# Editing a minibinder against Tepsin

Tepsin is an accessory subunit of the AP-4 complex, which helps sort proteins into transport vesicles. The target here is an amniote sequence that may represent a single domain.

Target sequence: GPLGSMAAAPPLRDRLSFLHRLPILLKGTSDDDVPCPGYLFEEIAKISHESPGSSQCLLEYLLSRLHSSSGHGKLKVLKILLYLCSHGSSFFLLILKRNSAFIQEAAAFAGPPDPLHGNSLYQKVRAAAQDLGSTLFSDTVLPLAPSQPLGTPPATGM

The site is a helical surface. One stretch presents the greasy side chains of Leu12, Leu16, Phe18, Leu19, Leu22, Pro23 and Leu26, interspersed with Arg13, Arg15 and His20. Another contributes Cys57, Glu60, Tyr61, Ser64, Arg65 and Ser68. The binder has 64 residues and meets this surface with two helices and the loop between them.

Starting binder: QESSLSEEERREKRREARELLSKLEKLLKKFESRSDADEDFYRYANKFAMKIRRELEELLEELQ

Predicted structure:
Amino acid sequence: GPLGSMAAAPPLRDRLSFLHRLPILLKGTSDDDVPCPGYLFEEIAKISHESPGSSQCLLEYLLSRLHSSSGHGKLKVLKILLYLCSHGSSFFLLILKRNSAFIQEAAAFAGPPDPLHGNSLYQKVRAAAQDLGSTLFSDTVLPLAPSQPLGTPPATGM
Amino acid sequence: QESSLSEEERREKRREARELLSKLEKLLKKFESRSDADEDFYRYANKFAMKIRRELEELLEELQ
């Protein structure tokens, strides 16, 4: 997985508990154009607070889902990650910062025009990735776009 | 350190591991393949569960 061999596997009890949570995660990250309901953001944030092992399982799931999903699922996962920046556990935020290479990849997300949505879905995914990067690294400039803040260059972020 | 555990501690850990396996088997039945649903999700869930099963089975072998 995205966190692969770089981290120790979570305890068995945490992984079993997380397995019970997967149906909730499916509802929030289904690969369709139905937005994730607000109560599911709250339930997912609760998972991050159960234990460090639950946070590891959650991040691994979300990154795997981000990789495997179409633009709809990618957008949902990115919005969930953005929510977790302010509502998830501090441990989740720590491991998210340490495993953030996916943000640049998502900010470059592109493909052939979707017959139903043209390029607007790719643009939404890219914008969500940029929002996540800005929120997660408010004092660091990410190479998501060559845009400049009102002052250039910022000496420090937040 | 399994090798330093008393026989009573090994029995307790075996009982706990078997209980977890029973709970896992019930969960696996809920995740049986559904061809009309999100295949990537169910593949992930089964793979995730199978890793847990393998580790519990290895633990039980070590505690024999």

All structures and effects on binding described here come from computation, not experiment. Each step edits the current lead, meaning the best binder so far, and is compared with it.

## Step 1: E16D/F41V/F48I

Binder Glu16, on the first helix, has no steady target contact. On the second helix, Phe41 rests on the target's Leu22, Leu26 and Tyr61, and Phe48 on its Arg15, Phe18, Leu19 and Cys57. E16D/F41V/F48I is predicted to make a far worse binder, so the starting design stays.

Val41 reaches only target Leu26, Ile48 only target Leu19, and Asp16 grazes target Arg13. The smaller branched side chains probably cannot cover what the rings did, though no single edit can be blamed.

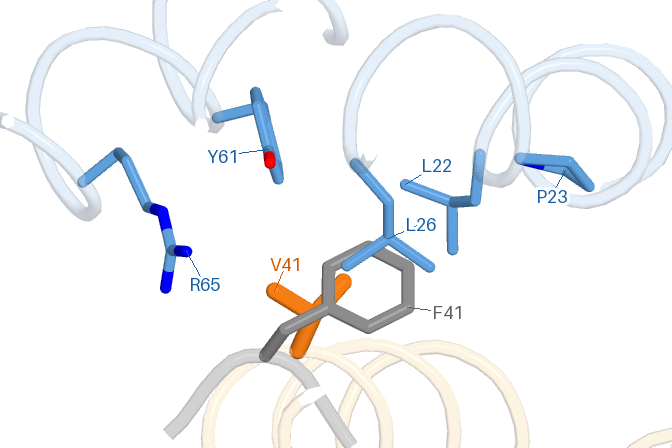
F41V, with the old side chain in gray, the new one in orange and target residues, including Leu22, Leu26 and Tyr61, in blue. In every panel, a dashed line is a polar contact in that particular model; a bond that most other predictions lack is treated as absent in the text.

## Step 2: I52K

Binder Ile52, on the second helix, sits against the target's Leu12, Arg15 and Leu16. Against the current lead, the I52K variant loses heavily on predicted affinity and is dropped.

The complex can no longer be modelled with confidence, so there are no new contacts to read. A positive charge among leucines and beside an arginine is a plausible cause.

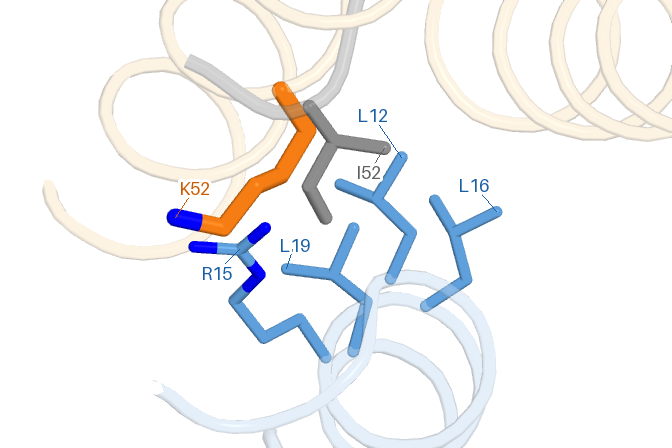
I52K beside target Leu12, Arg15, Leu16 and Leu19.

## Step 3: Y44F

Binder Tyr44, also on the second helix, lies against the target's Tyr61 and Ser64. Y44F is a computed gain for binding and becomes the current lead.

Phe44 keeps those neighbors and adds target Leu22 and Glu60. Removing the hydroxyl may let the ring settle closer without burying a polar group.

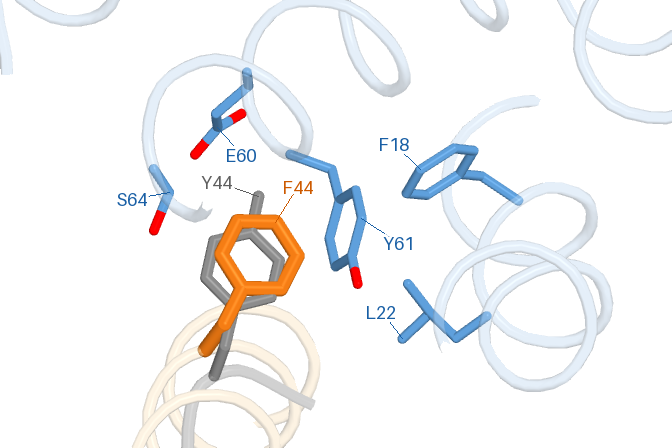
Y44F among target Phe18, Leu22, Glu60, Tyr61 and Ser64.

## Step 4: F31L

Binder Phe31, late in the first helix, covers the target's Leu19, Leu22 and Pro23. Engineered into the current lead, F31L roughly preserves predicted binding and is not adopted.

Leu31 gives up target Leu19 but holds Leu22 and Pro23. A smaller hydrophobic side chain seems sufficient here.

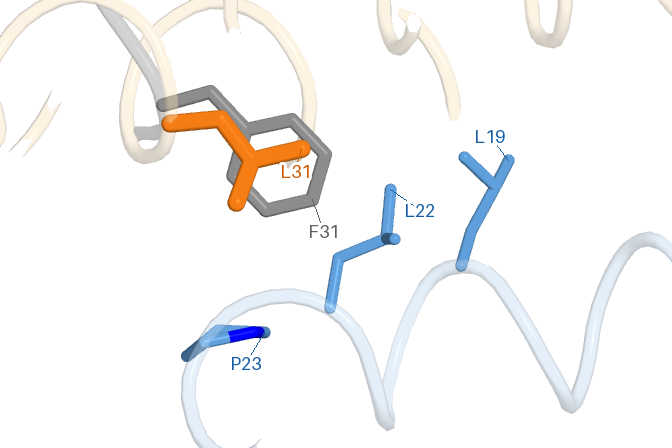
F31L facing target Leu19, Leu22 and Pro23.

## Step 5: R34L

Arg34, in the binder's loop, leans on target Pro23. R34L is expected to make the binder neither tighter nor looser, so arginine stays.

Leu34 finds no steady partner, while binder Ala49 picks up target Leu19. The loop contact appears to be worth little.

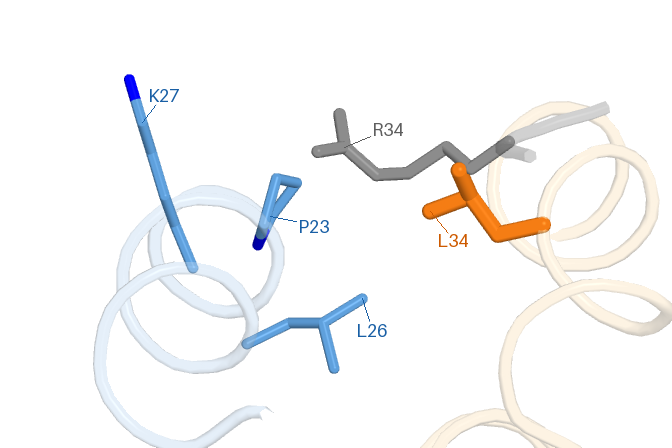
R34L near target Pro23, Leu26 and Lys27.

## Step 6: L20I/F41Y

Binder Leu20, on the first helix, touches target Leu16, while binder Phe41 lies on the target's Leu22, Leu26 and Tyr61. L20I/F41Y makes for a worse binder in the prediction and is set aside.

Ile20 still meets target Leu16. Tyr41 keeps the old ring's contacts and adds a hydrogen bond to the backbone of target Leu22, while binder Phe31 slips off target Pro23. These small shifts do not clearly explain the loss.

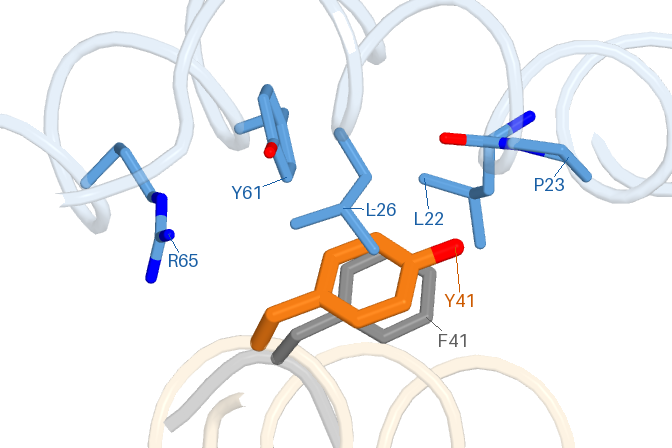
F41Y with target Leu22, Leu26, Tyr61 and Arg65.

## Step 7: L20M/E55D

Binder Leu20 contacts target Leu16, and binder Glu55, on the second helix, forms a salt bridge with target Arg15. Against the current lead, the L20M/E55D variant wins on predicted affinity, and both edits carry forward.

Met20 spans the target's Arg13 and Leu16, and the shorter Asp55 keeps the salt bridge. Binder Lys23 and Leu24 also close onto target Leu16, although binder Ile52 loses target Leu12 and Leu16. Methionine's flexible reach may help seat the first helix, but the edits are not tested separately.

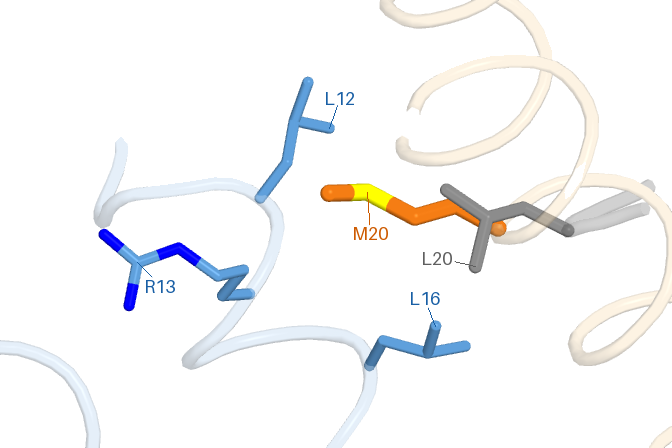
L20M alongside target Leu12, Arg13 and Leu16.

## Step 8: F31I/F41Y

Binder Phe31 covers the target's Leu19, Leu22 and Pro23, and binder Phe41 its Leu22, Leu26 and Tyr61. F31I/F41Y is computed to be about binding-neutral, and neither edit is kept.

Ile31 retains only target Leu19, and Tyr41 rests on target Leu22 and Leu26. Tyrosine can apparently be tolerated at 41, so it need not have caused the loss in step 6.

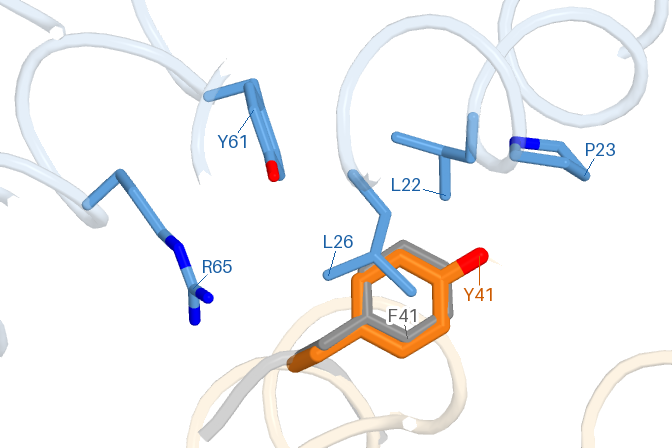
F41Y near target Leu22, Pro23, Leu26 and Tyr61.

## Step 9: K23E/F31L/I52L

Binder Lys23, on the first helix, touches target Leu16. Binder Phe31 covers the target's Leu19, Leu22 and Pro23, and binder Ile52 now meets only target Arg15. Built into the current lead, K23E/F31L/I52L tightens predicted binding, and this variant takes over.

Glu23 lies against the target's Leu16 and His20 and hydrogen-bonds to the histidine. Leu52 engages the target's Leu12, Arg15 and Leu16, while Leu31 holds its Leu22 and Pro23. The gain comes even though binder Lys51 now sits near the like-charged target Arg15 and binder Phe44 loses target Leu22. Since F31L alone was neutral, the new hydrogen bond and the restored packing at 52 are the likelier contributors.

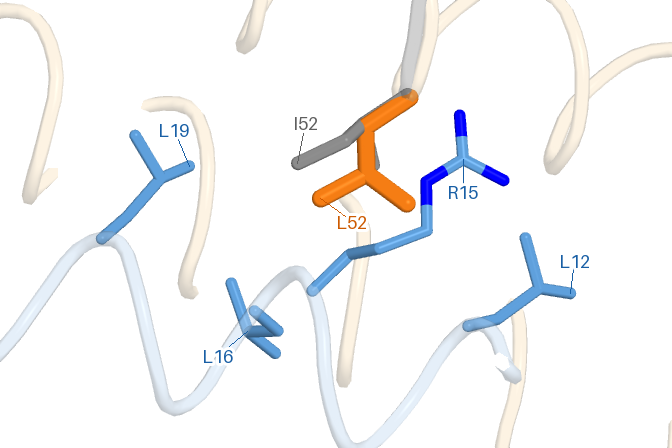
I52L against target Leu12, Arg15, Leu16 and Leu19.

## Step 10: R34N/A37V

In the binder's loop, Arg34 leans on target Pro23 and Ala37 just brushes target Leu26. R34N/A37V leaves the binder about as tight as before in the model, so the current lead stands.

Neither new residue has a steady contact. Binder Leu31 loses target Leu22 and Pro23, while binder Asp38 gains target Leu26. This end of the interface seems able to rearrange cheaply.

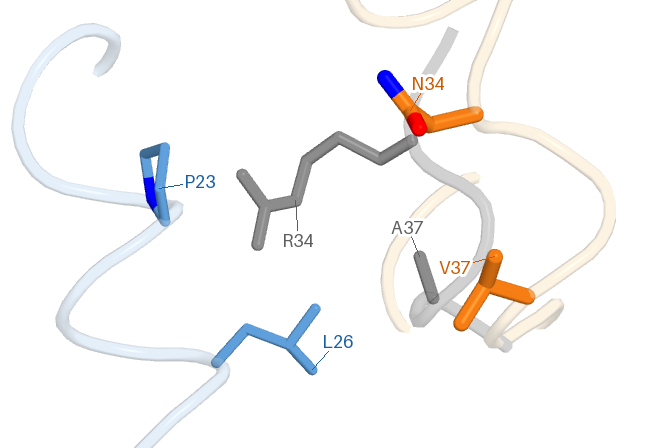
R34N/A37V near target Pro23 and Leu26.

## Step 11: R34L

Binder Arg34, resting on target Pro23, again becomes leucine, now in the newer background. R34L makes for an essentially unchanged binder by prediction and is not retained.

Leu34 has no steady partner, and binder Leu31 and Asp38 shift as in step 10. Extra hydrophobicity presumably offers little when it is not buried.

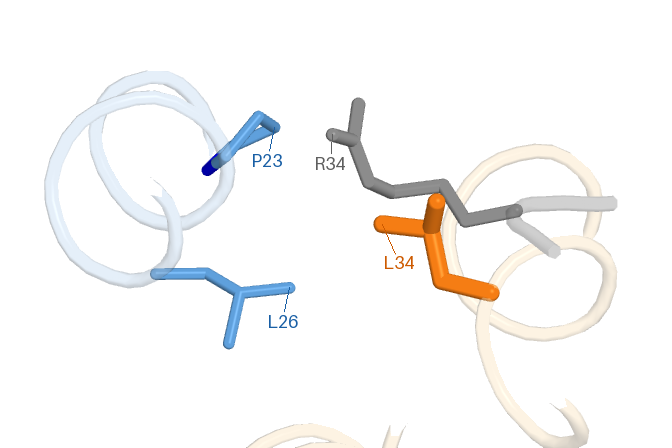
R34L with target Pro23 and Leu26.

## Step 12: E23P/R34N/F41M

Binder Glu23 touches target Leu16 and hydrogen-bonds to target His20. Binder Arg34 meets target Pro23, and binder Phe41 the target's Leu22, Leu26 and Tyr61. The E23P/R34N/F41M variant loses to the current lead on computed affinity and is discarded.

The binder's Pro23 only skims the old partners, and Asn34 has none. Met41 keeps target Leu26 but trades Leu22 and Tyr61 for Arg65. Proline removes the hydrogen bond and tends to disrupt helices, so it and the missing ring are likelier causes than R34N, which was tolerated in step 10.

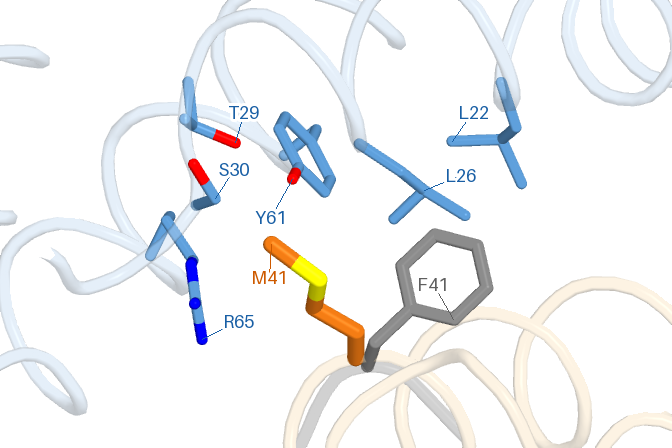
F41M among target Leu22, Leu26, Tyr61 and Arg65.

## Step 13: E2L/K47R

Neither binder Glu2, near the N-terminus, nor Lys47, on the second helix, steadily touches the target. E2L/K47R is predicted to be binding-neutral, and the current lead is unchanged.

Both replacements also lack steady contacts, which probably explains the tie. Binder Glu23 stops packing against target His20 at no evident cost.

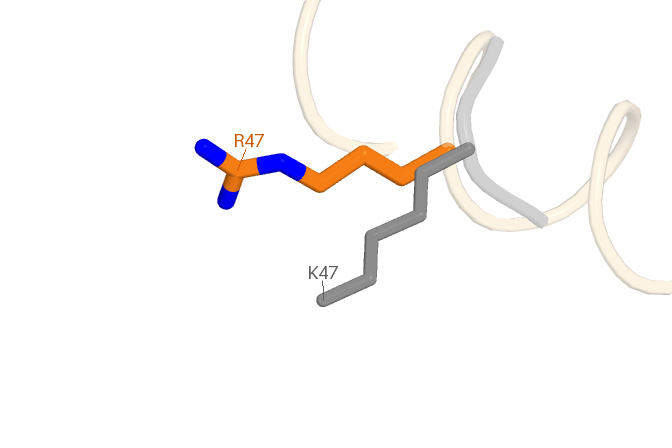
K47R, with no target residue close enough to draw.

## Step 14: E19R/R34L

Binder Glu19, on the first helix, has no steady partner, while binder Arg34 touches target Pro23. Introduced into the current lead, E19R/R34L roughly preserves modelled binding and is left behind.

Arg19 stays unengaged, and Leu34 only grazes target Pro23. Even a charge reversal seems harmless away from the contact surface.

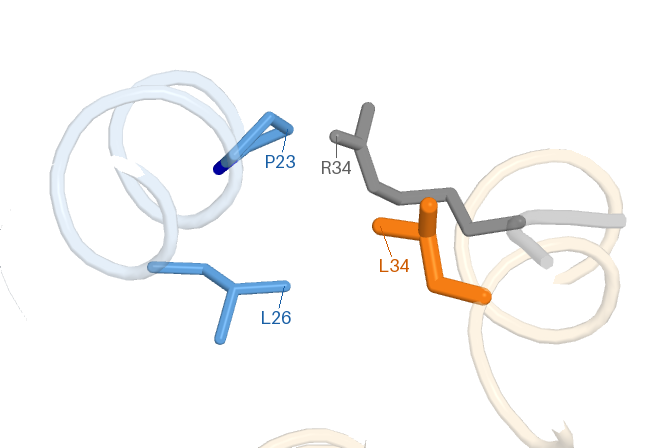
R34L beside target Pro23 and Leu26.

## Step 15: A49F/L52F/L59F

Along the binder's second helix, Ala49 brushes target Leu19, Leu52 fits against the target's Leu12, Arg15 and Leu16, and Leu59 brushes target Leu12. A49F/L52F/L59F is expected to give a looser binder, so the current lead remains.

Phe52 adds target Leu19, Phe59 settles on target Leu12, and Phe49 still only skims target Leu19. Binder Glu23 loses its packing on target His20, but that was tolerated in step 13. The contacts do not explain the loss, though the added rings may crowd the binder's helices.

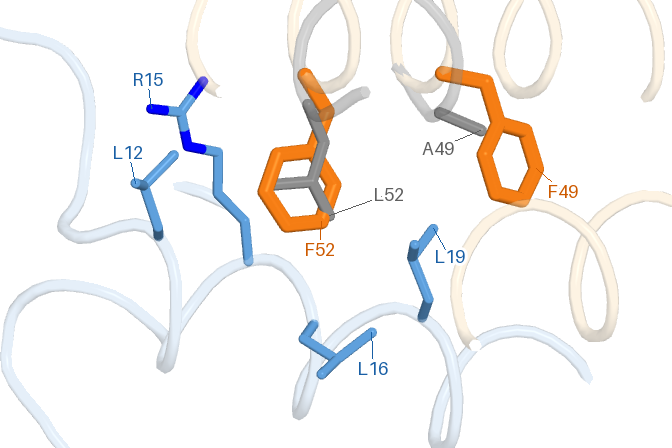
L52F and A49F facing target Leu12, Arg15, Leu16 and Leu19.

## Step 16: M20L/A37W/D55I

Binder Met20 now spans the target's Leu12, Arg13 and Leu16. Binder Ala37 brushes target Leu26, and binder Asp55 pairs with target Arg15. M20L/A37W/D55I is computed to make a worse binder and goes no further.

Leu20 misses target Leu16, Trp37 lands on target Leu26, and Ile55 swaps the salt bridge for contact with target Leu12. Binder Glu23 also loses its hydrogen bond to target His20. The new greasy contacts probably fail to repay the lost polar ones, although the edits cannot be separated.

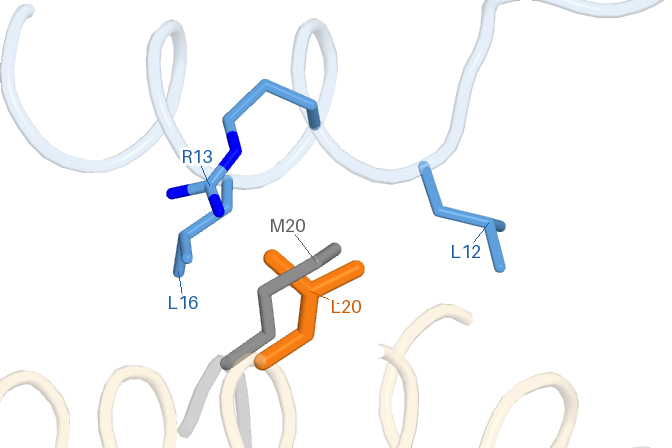
M20L next to target Leu12, Arg13 and Leu16.

## Step 17: A37G

Ala37, in the binder's loop, makes only glancing contact with target Leu26. Against the current lead, the A37G variant ties on predicted affinity, so alanine stays.

Gly37 has no steady contact, and binder Leu31 again lets go of target Leu22 and Pro23. The methyl group appears dispensable.

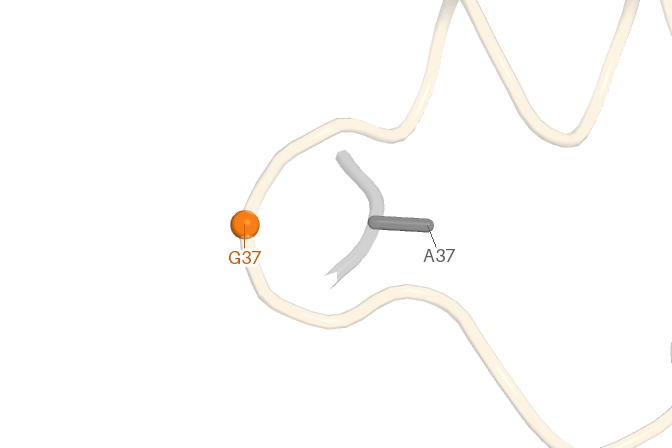
A37G, with the old binder laid onto the new pose and no target residue close enough to draw.

## Step 18: R34L/D40G

Binder Arg34 touches target Pro23, and binder Asp40, early in the second helix, touches target Ser68. R34L/D40G is about binding-neutral in the model and is not taken up.

Leu34 does rest on target Pro23 this time, while Gly40 just grazes the target's Arg65 and Ser68. Both positions seem peripheral.

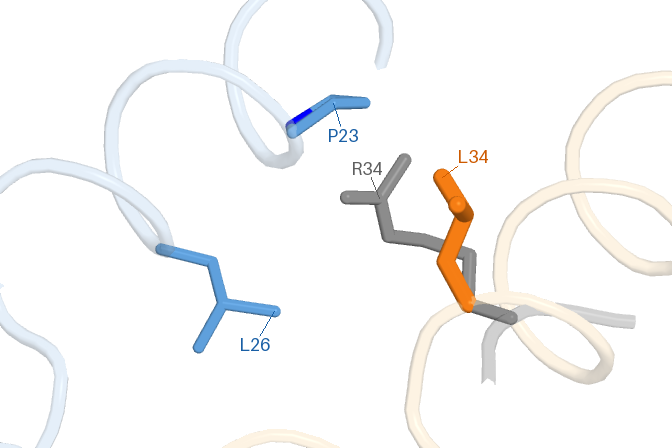
R34L by target Pro23 and Leu26.

## What Tepsin wants from a binder

The best design is the one from step 9, carrying L20M/K23E/F31L/Y44F/I52L/E55D. Its interface is modelled with confidence, and it is predicted to bind far better than the starting design.

Final binder: QESSLSEEERREKRREAREMLSELEKLLKKLESRSDADEDFYRFANKFAMKLRRDLEELLEELQ

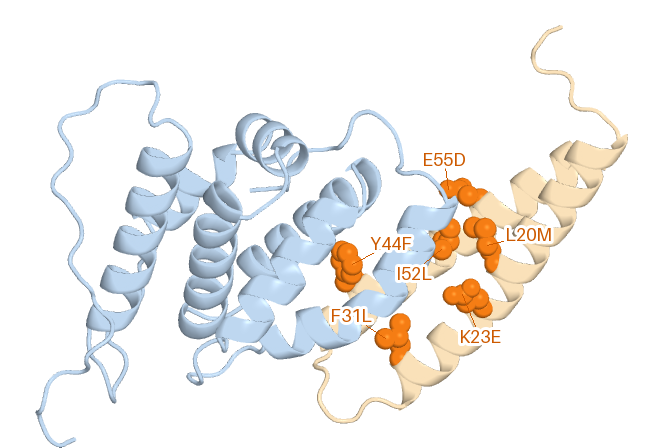
The whole final complex, with the target in pale blue, the binder in pale orange and side chains that differ from the start as orange spheres.

The predictions favor a row of aromatic rings on the binder's second helix. Phe41 covers the target's Leu22, Leu26 and Tyr61, Phe44 its Glu60, Tyr61 and Ser64, and Phe48 its Arg15, Phe18, Leu19 and Cys57. Phenylalanine beats tyrosine at 44, the only gain traced to a single edit. Binder position 52 suits an aliphatic side chain such as leucine, between target Leu12 and Leu16.

On the binder's first helix, the favored design lays Met20, Leu24 and Leu27 along the target's Leu12, Leu16 and Leu19, and either leucine or phenylalanine serves at 31. Acidic binder residues line the edges: Glu23 hydrogen-bonds to target His20, while Glu16, Asp38 and Asp55 pair with target Arg13, Arg65 and Arg15, respectively. Binder positions 2, 19, 34, 37, 40 and 47 tolerate changes without a predicted reward.

The predictions argue most clearly against lysine at binder position 52. With less certainty, because the edits came in groups, they also discourage giving up the rings at 41 and 48, putting proline at 23, removing the acid at 55, and placing phenylalanines at 49, 52 and 59 together.